Substitutions in a nanobody against a Sel1 repeat protein

The starting design is a 116-residue nanobody that sits against a mostly helical surface of a Sel1 repeat protein from Hyphomicrobiales, using all three CDRs and a little framework. Every structure and binding outcome here is predicted by computation, not measured.

Target sequence: MARFELLDPEMATAGSTSGSASGDILFEMGLRCASGRNGKIDLVSAHMYFNLADRNGAEDAAYHRQEVASQMTKSDVAKALRAARDWLTLH

Starting design: EVQLVESGGGLVQPGRSLTLSCAASGFTVILNLMGWYRQAPGKQRELVAAIFGEDTLYADSVKGRFTISRDNAKNSIYLQMNSLRPEDTALYYCAAYDFLRKPLYWGQGTQVTVSS

Computed backbone of the complex, before any changes:
């Protein structure tokens, strides 16, 4: 199987046809953080994951980011934004 | 240059276990999204497990049986596969995703065959 640089239909099984596989995985991680799958709701991580997912082509991620932000303090939103930025600059 | 090298596949009987390994070079596993996919003959490739930071994601068909993990010192990820079933038979691929929208990278795959 050759590597691909664009959306691959075989790789898009988890998400929308316009999103990337990485964006869809990050979006699902955000949903799990927001719902408290590990016994705790973690809105800071959810916001961070939705931010990263949006940047990787998950179309619904921006909407969900705004939804969780409405339940967060400004301090927590700042933490989430810093966390997303840290991941984007570690490369 | 990114390289992903899978190992650990083989022929096993149902109910047995295998551990797959993926060693990465040119790519830092702790800083990125990593995953395992599998493809059975005649079927679409499907996500099995993914890991990023402290979070994991599993396909429903493998929850409770498979565990993804990371060893930062060896720059590797693993897939522990317990209670293997014939329907787990597939070519298993390691995949790496870069946040900056760089291409998805694949390994060559390692074959897992579960048969009596």
């Amino acid at each position: 199987m050759a590597r691909f640089e664009l959306l691959d239909p075989e790789m898009a099984t988890a998400g929308s046809t316009s999103g990337s596989a990485s964006g869809d995985i990050l979006f699902e991680m955000g949903l799990r953080c927001a719902s408290g799958r590990n016994g705790k709701i973690d809105l800071v991580s959810a916001h961070m994951y939705f931010n990263l997912a949006d940047r990787n082509g998950a179309e619904d991620a921006a909407y969900h980011r705004q939804e969780v932000a409405s339940q967060m303090t400004k301090s927590d939103v700042a933490k989430a934004l810093r966390a997303a930025r840290d991941w984007l600059t570690l490369h | 240059e990114v390289q992903l090298v899978e190992s650990g596949g083989g022929l096993v009987q149902p109910g047995r276990s295998l551990t797959l390994s993926c060693a990465a070079s040119g790519f830092t596993v702790i800083l990125n999204l990593m995953g395992w996919y599998r493809q059975a003959p005649g079927k679409q490739r499907e996500l099995v497990a993914a890991i990023f930071g402290e979070d994991t994601l599993y396909a429903d068909s493998v929850k409770g049986r498979f565990t993804i993990s990371r060893d930062n010192a060896k720059n590797s990820i693993y897939l522990q596969m317990n209670s293997l079933r014939p329907e787990d038979t597939a070519l298993y691929y390691c995949a790496a995703y870069d946040f900056l929208r760089k291409p998805l990278y694949w390994g060559q795959g390692t074959q897992v065959t579960v048969s009596s």

Numbering runs sequentially along each chain, with no antibody scheme. Binder L33, L47, A50 and Y97 gather around target I25, with binder L57 alongside on target E28. Binder F52 lies among target L26, M29, Y49, L52 and W87, while binder D55 forms a salt bridge with target R37 and a hydrogen bond to target Y49. Binder L31, N32, F99 and L100 meet the target's C-terminal end, L90 and H91. Each variant is built on the current lead, meaning the best design so far, and replaces it only by ranking higher.

With Y97F in CDR3, the binder is predicted to outperform the starting design. Either ring rests on target A21, S22 and I25, so the hydroxyl seems unnecessary, and it may be costly to bury there. This variant becomes the current lead.

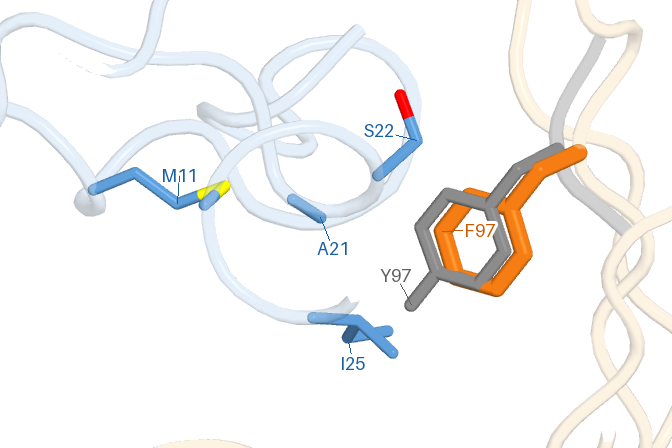
Y97F beside target M11, A21, S22 and I25, with the old side chain gray, the new one orange and target residues blue. Only one of the repeated predictions is pictured each time, with dashes for its possible hydrogen bonds; the text follows the consensus of the predictions, so the two can differ.

Compared with the current lead, the binder carrying N32H, D55V and L57V shows a large loss of predicted affinity. Binder position 32 loses its faint contact with target H91, V55 cannot hydrogen bond to target Y49, and the shorter V57 no longer reaches target I25. The pose shifts, bringing binder K63 near the similarly positive target R32. Any of the three substitutions could be responsible.

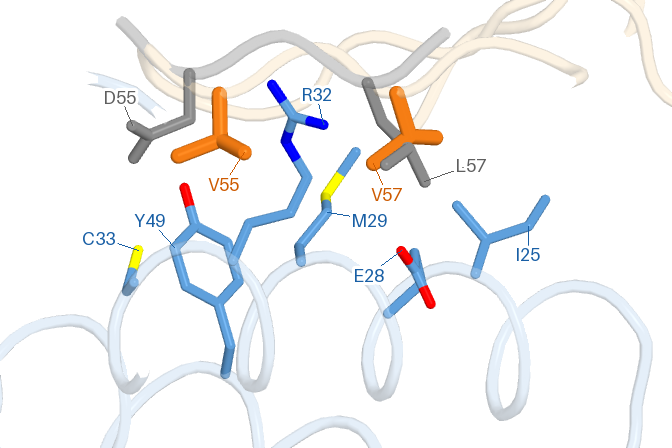
L57V and D55V with target I25, E28, M29, R32, C33 and Y49.

For L57M in CDR2, the prediction is much looser binding than the current lead. The leucine lies against target I25, E28 and M29, whereas the methionine variant cannot be placed reliably. Hydrophobicity alone seems insufficient here, and leucine's compact, branched shape may matter.

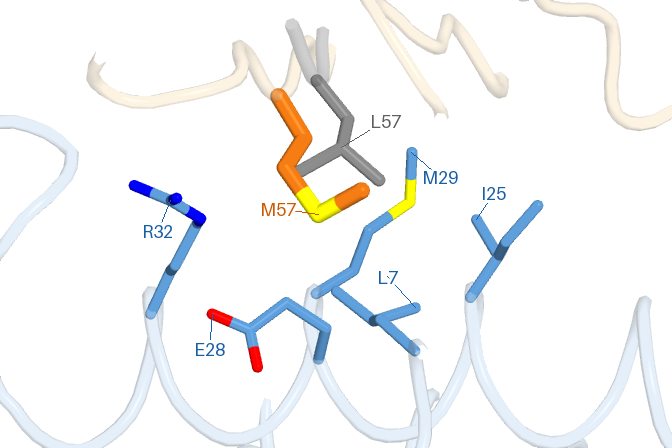
L57M with target L7, I25, E28, M29 and R32.

With I51Y, also in CDR2, the binder is predicted to fall far below the current lead. The isoleucine only grazes target M29, yet no dependable complex emerges with tyrosine. Lost contact hardly explains that, though a bulky ring might disturb the loop carrying binder F52 and D55.

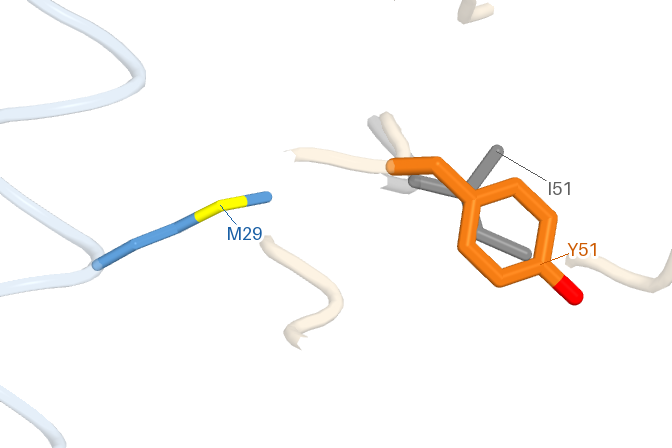
I51Y laid onto the earlier design's pose, near target M29.

Against the current lead, L57Y shows a steep drop in computed affinity. Leucine's fit against target I25, E28 and M29 gives way to an uncertain binding mode. A large ring with a polar tip is plausibly too much for the space beside this helix.

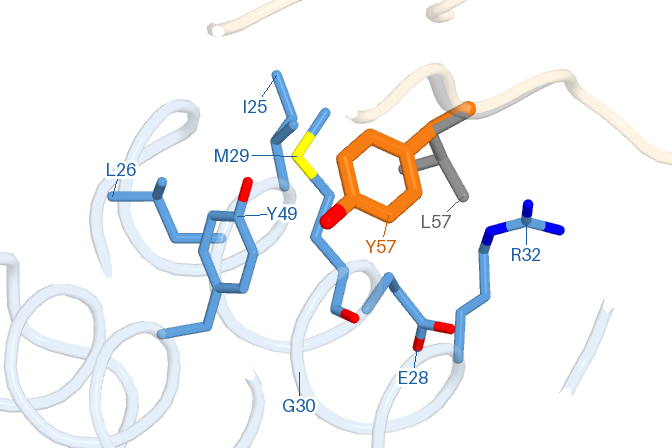
L57Y overlaid on the earlier design's pose, with target I25, L26, E28, M29, G30, R32 and Y49.

The I30S variant, in CDR1, is expected to bind more tightly than the current lead. Both side chains only brush target W87, while the pose shifts and binder T56 loses a backbone hydrogen bond to target R32. These contacts do not explain the gain, although a small polar residue may suit the rim of the interface. S30 is carried forward with F97.

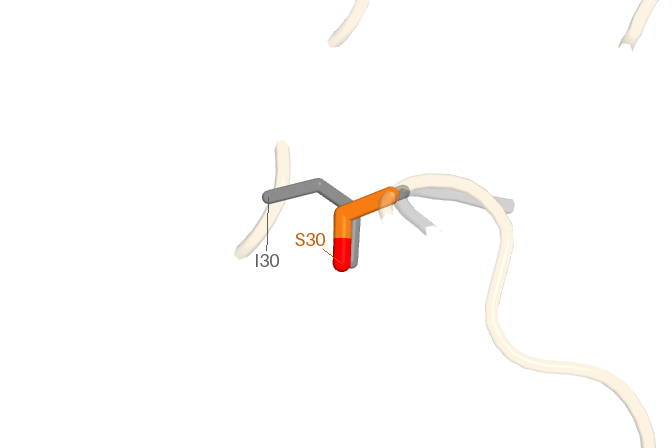
I30S, with no target residue close enough to be drawn.

With F97L, F99L and L104P together in CDR3, the binder is predicted to outperform the current lead. Binder L97 only skims target S22 and I25, where the ring sat firmly. Binder L99 keeps target L26 and W87, trades L88 for H91, and adds a backbone hydrogen bond to target N56. Position 104 makes no lasting contact either way. As the pose shifts, binder D98 gains a backbone hydrogen bond to target S22. Smaller side chains may let the loop's backbone settle closer, but no single substitution can take the credit. All three join the current lead.

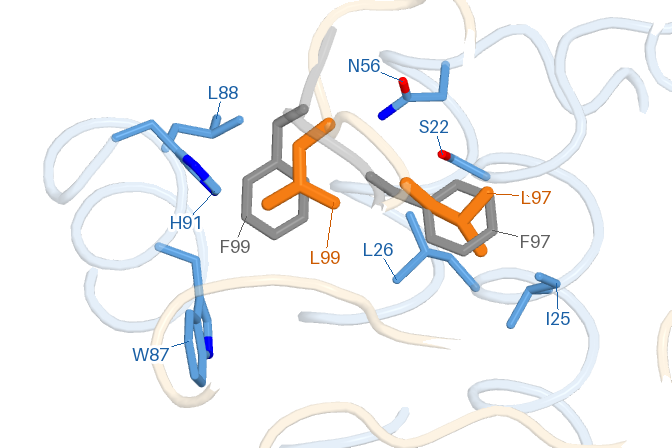
F99L and F97L with target S22, I25, L26, N56, W87, L88 and H91.

Relative to this new lead, the binder carrying L31F, N32D and F52H shows a large loss of modelled affinity. In CDR1, F31 turns light contacts into packing on target L90 and a backbone hydrogen bond to target W87, and D32 keeps the hydrogen bond to target H91. In the shifted pose, binder H52 hydrogen bonds to target Y49 but lets go of target L26 and L52. A polar ring in that greasy patch is a reasonable suspect, though it is not tested alone.

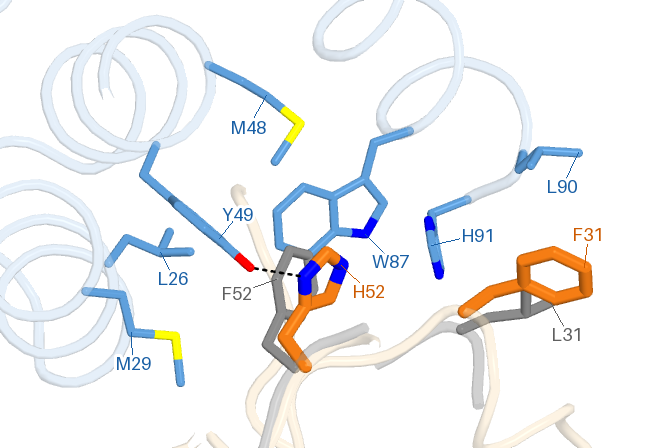
F52H and L31F with target L26, M29, M48, Y49, W87, L90 and H91.

For L57A, L97Y and R101D, the prediction is far weaker binding than the current lead, with no trustworthy pose. Alanine removes most of the side chain covering target I25 and E28, tyrosine returns bulk beside target S22 and I25, and aspartate reverses the charge of a residue lying on target N56. Their effects cannot be separated.

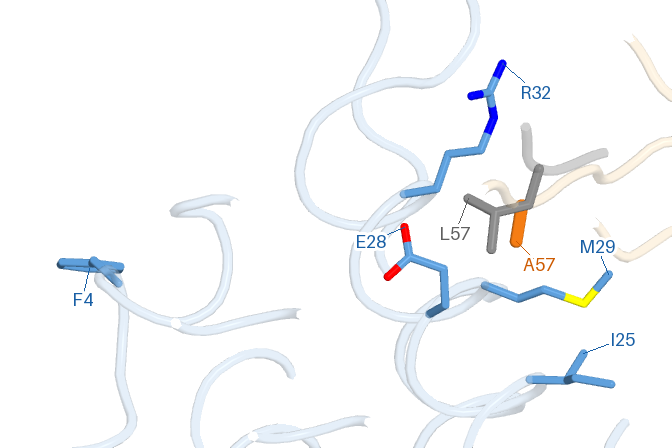
L57A with target F4, I25, E28, M29 and R32.

With G53D in CDR2, the binder is predicted to perform about like the current lead. The aspartate leans on target W87, which glycine scarcely reaches, but neighbouring binder F52 loses target L26. The two changes may cancel, and G53 stays.

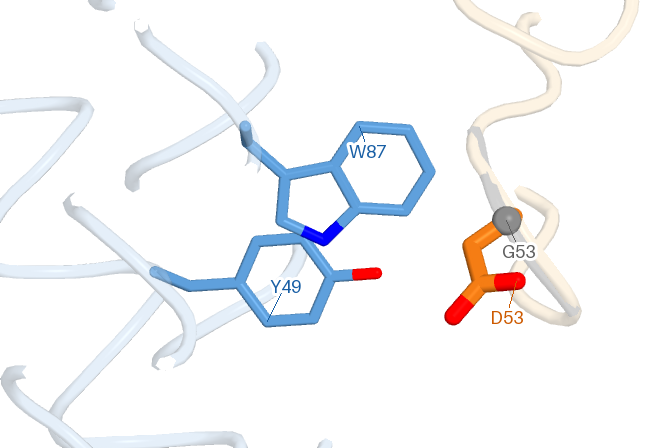
G53D with target Y49 and W87.

Compared with the current lead, D55T shows a large fall in predicted affinity. Threonine preserves the packing on target M29 and Y49 and the hydrogen bond to Y49, but cannot form the salt bridge with target R37. Among other rearrangements, binder A50 and L57 come off target I25. Since the other contacts at position 55 survive, the negative charge looks like the important missing piece.

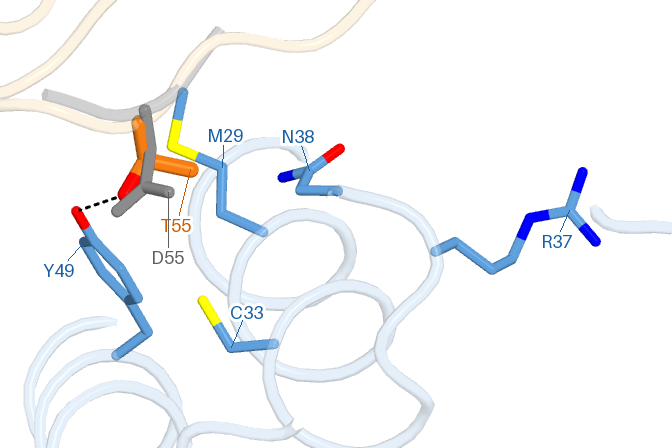
D55T with target M29, C33, R37, N38 and Y49.

The L33H variant, in CDR1, is expected to bind far more loosely than the current lead. Leucine covers target S22 and I25, and with histidine there is no convincing placement of the binder. A polar ring probably fits poorly in the nonpolar cluster around target I25.

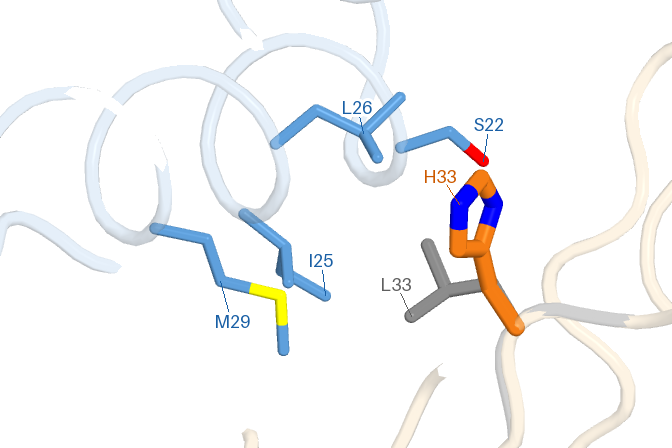
L33H laid onto the earlier design's pose, with target S22, I25, L26 and M29.

With A59L, the binder's predicted performance roughly matches the current lead. Neither side chain at this CDR2 position holds a contact with the target. Binder N32 and L99 both lose their contacts with target H91, which suggests some slack at that end of the interface. A59 is kept.

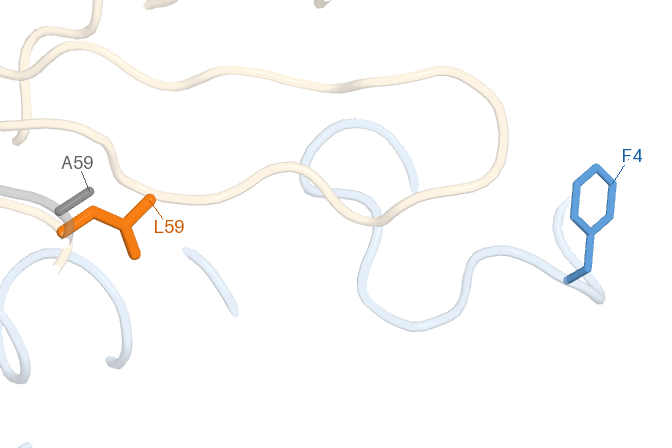
A59L with target F4.

Against the current lead, L100V in CDR3 shows essentially no change in computed affinity. The leucine's backbone hydrogen bond to target N56 gives way to glancing contacts with target N56 and L88. Binder L99 and R101 also bond to that asparagine, which may cushion the loss. L100 stays.

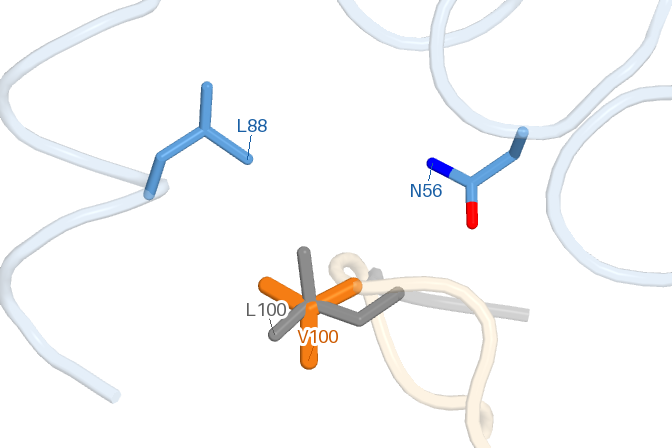
L100V with target N56 and L88.

For L31I, D55G and L100V, the prediction is much looser binding than the current lead. Binder I31 engages target W87, L90 and H91 more closely than leucine does, and V100 keeps its backbone bond to target N56. Binder G55, however, loses both the salt bridge to target R37 and the hydrogen bond to target Y49. With L100V about neutral alone, D55G is the likeliest cause.

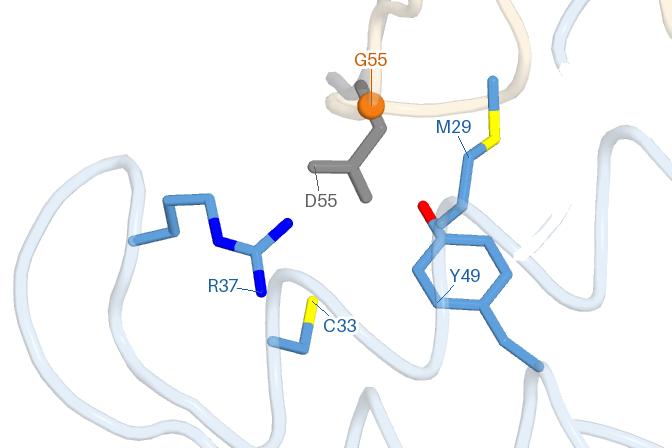
D55G with target M29, C33, R37 and Y49.

With D55R, the binder is predicted to underperform the current lead by a wide margin, and its pose becomes uncertain. The acid that pairs with target R37 and bonds to target Y49 is replaced by a long, positive side chain, so repulsion and crowding are both plausible.

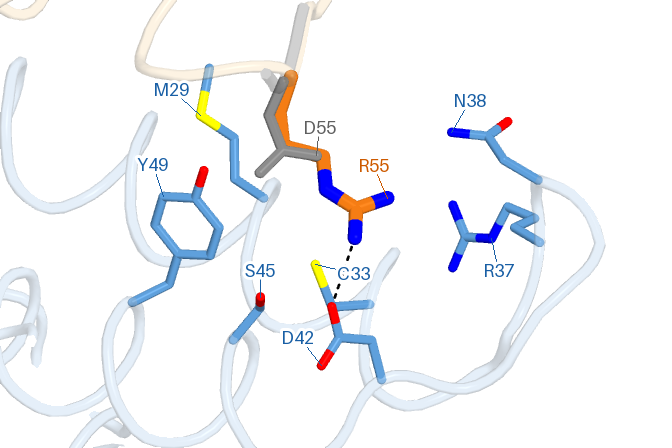
D55R with target M29, C33, R37, N38, D42, S45 and Y49.

Relative to the current lead, the binder carrying D55S, L97Y and D98G shows a sharp loss of modelled affinity. Binder S55 still hydrogen bonds to target Y49 but has no charge for target R37. Binder Y97 presses more firmly on target S22 and I25, while G98 loses the backbone bond to that serine. The pose shifts, and binder L99 gives up its bond to target N56, so both CDR2 and CDR3 may contribute.

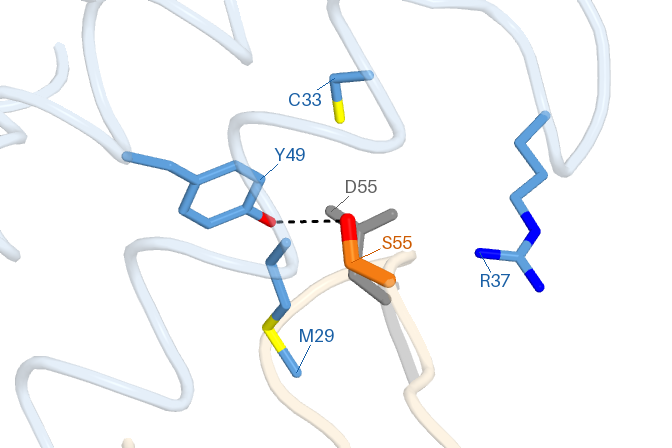
D55S with target M29, C33, R37 and Y49.

The variant with S30T, D55S and T56L is expected to bind far more weakly than the current lead. Binder positions 30 and 56 remain marginal, just reaching target W87 and M29 respectively. Binder S55 again keeps target Y49 and loses target R37, and binder K63 approaches target R32. This fits a need for the salt bridge, although the other substitutions may add to the cost.

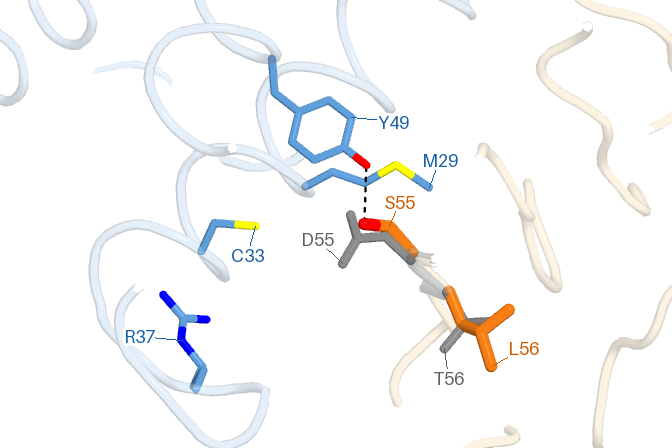
D55S and T56L with target M29, C33, R37 and Y49.

With L57A, R101D and K102A, the binder is predicted to trail the current lead badly, and no reliable complex emerges. In the lead, L57 rests on target I25 and E28, R101 lies on target N56, and K102 has no stable partner. The single substitutions at position 57 make L57A a suspect, but it is never separated from R101D.

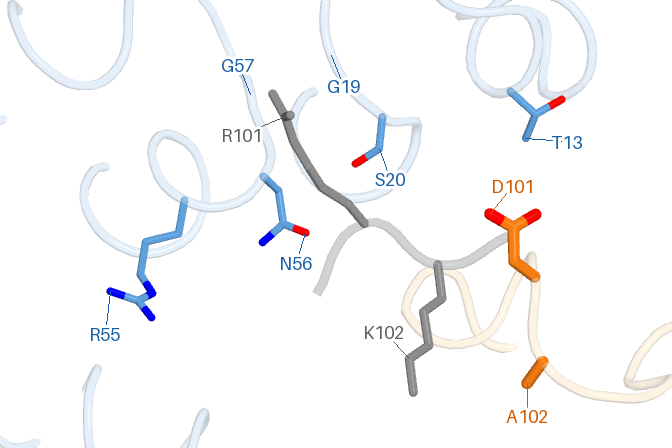
R101D and K102A laid onto the earlier design's pose, with target T13, G19, S20, R55, N56 and G57.

The best design overall carries I30S, Y97L (by way of F97), F99L and L104P. It is predicted to bind far better than the start, with a confidently modelled interface.

Final design: EVQLVESGGGLVQPGRSLTLSCAASGFTVSLNLMGWYRQAPGKQRELVAAIFGEDTLYADSVKGRFTISRDNAKNSIYLQMNSLRPEDTALYYCAALDLLRKPPYWGQGTQVTVSS

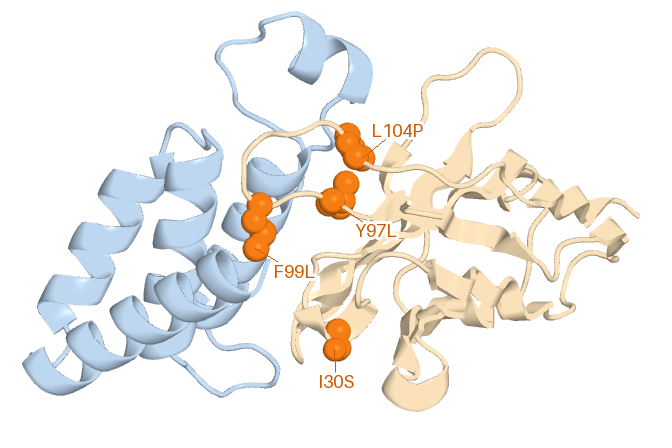
The whole final complex, with the target pale blue, the binder pale orange and side chains that differ from the start as orange spheres.

For this target, the predictions favor a closely fitted hydrophobic core with a well-placed negative charge beside it. Binder L33, L47, A50 and L57 surround target I25, and F52 covers the patch formed by target L26, M29, Y49, L52 and W87. Leucine is preferred at binder positions 33 and 57, with even methionine costly at 57, while the case for phenylalanine at 52 rests on its contacts and one combined variant. Binder position 55 wants aspartate, which reaches both target R37 and Y49. Keeping only the hydrogen bond does not appear to be enough.

In CDR3, the predictions favor L97, L99 and P104 as a set, with the loop's backbone bonding to target S22 and N56. At the binder's rim, serine is preferred to isoleucine at 30, and G53D, A59L and L100V are each tolerated without benefit. The things to avoid are a neutral or positive residue at binder position 55, a change of size or shape at 57, a bulky ring at 51, and polar rings in the hydrophobic core.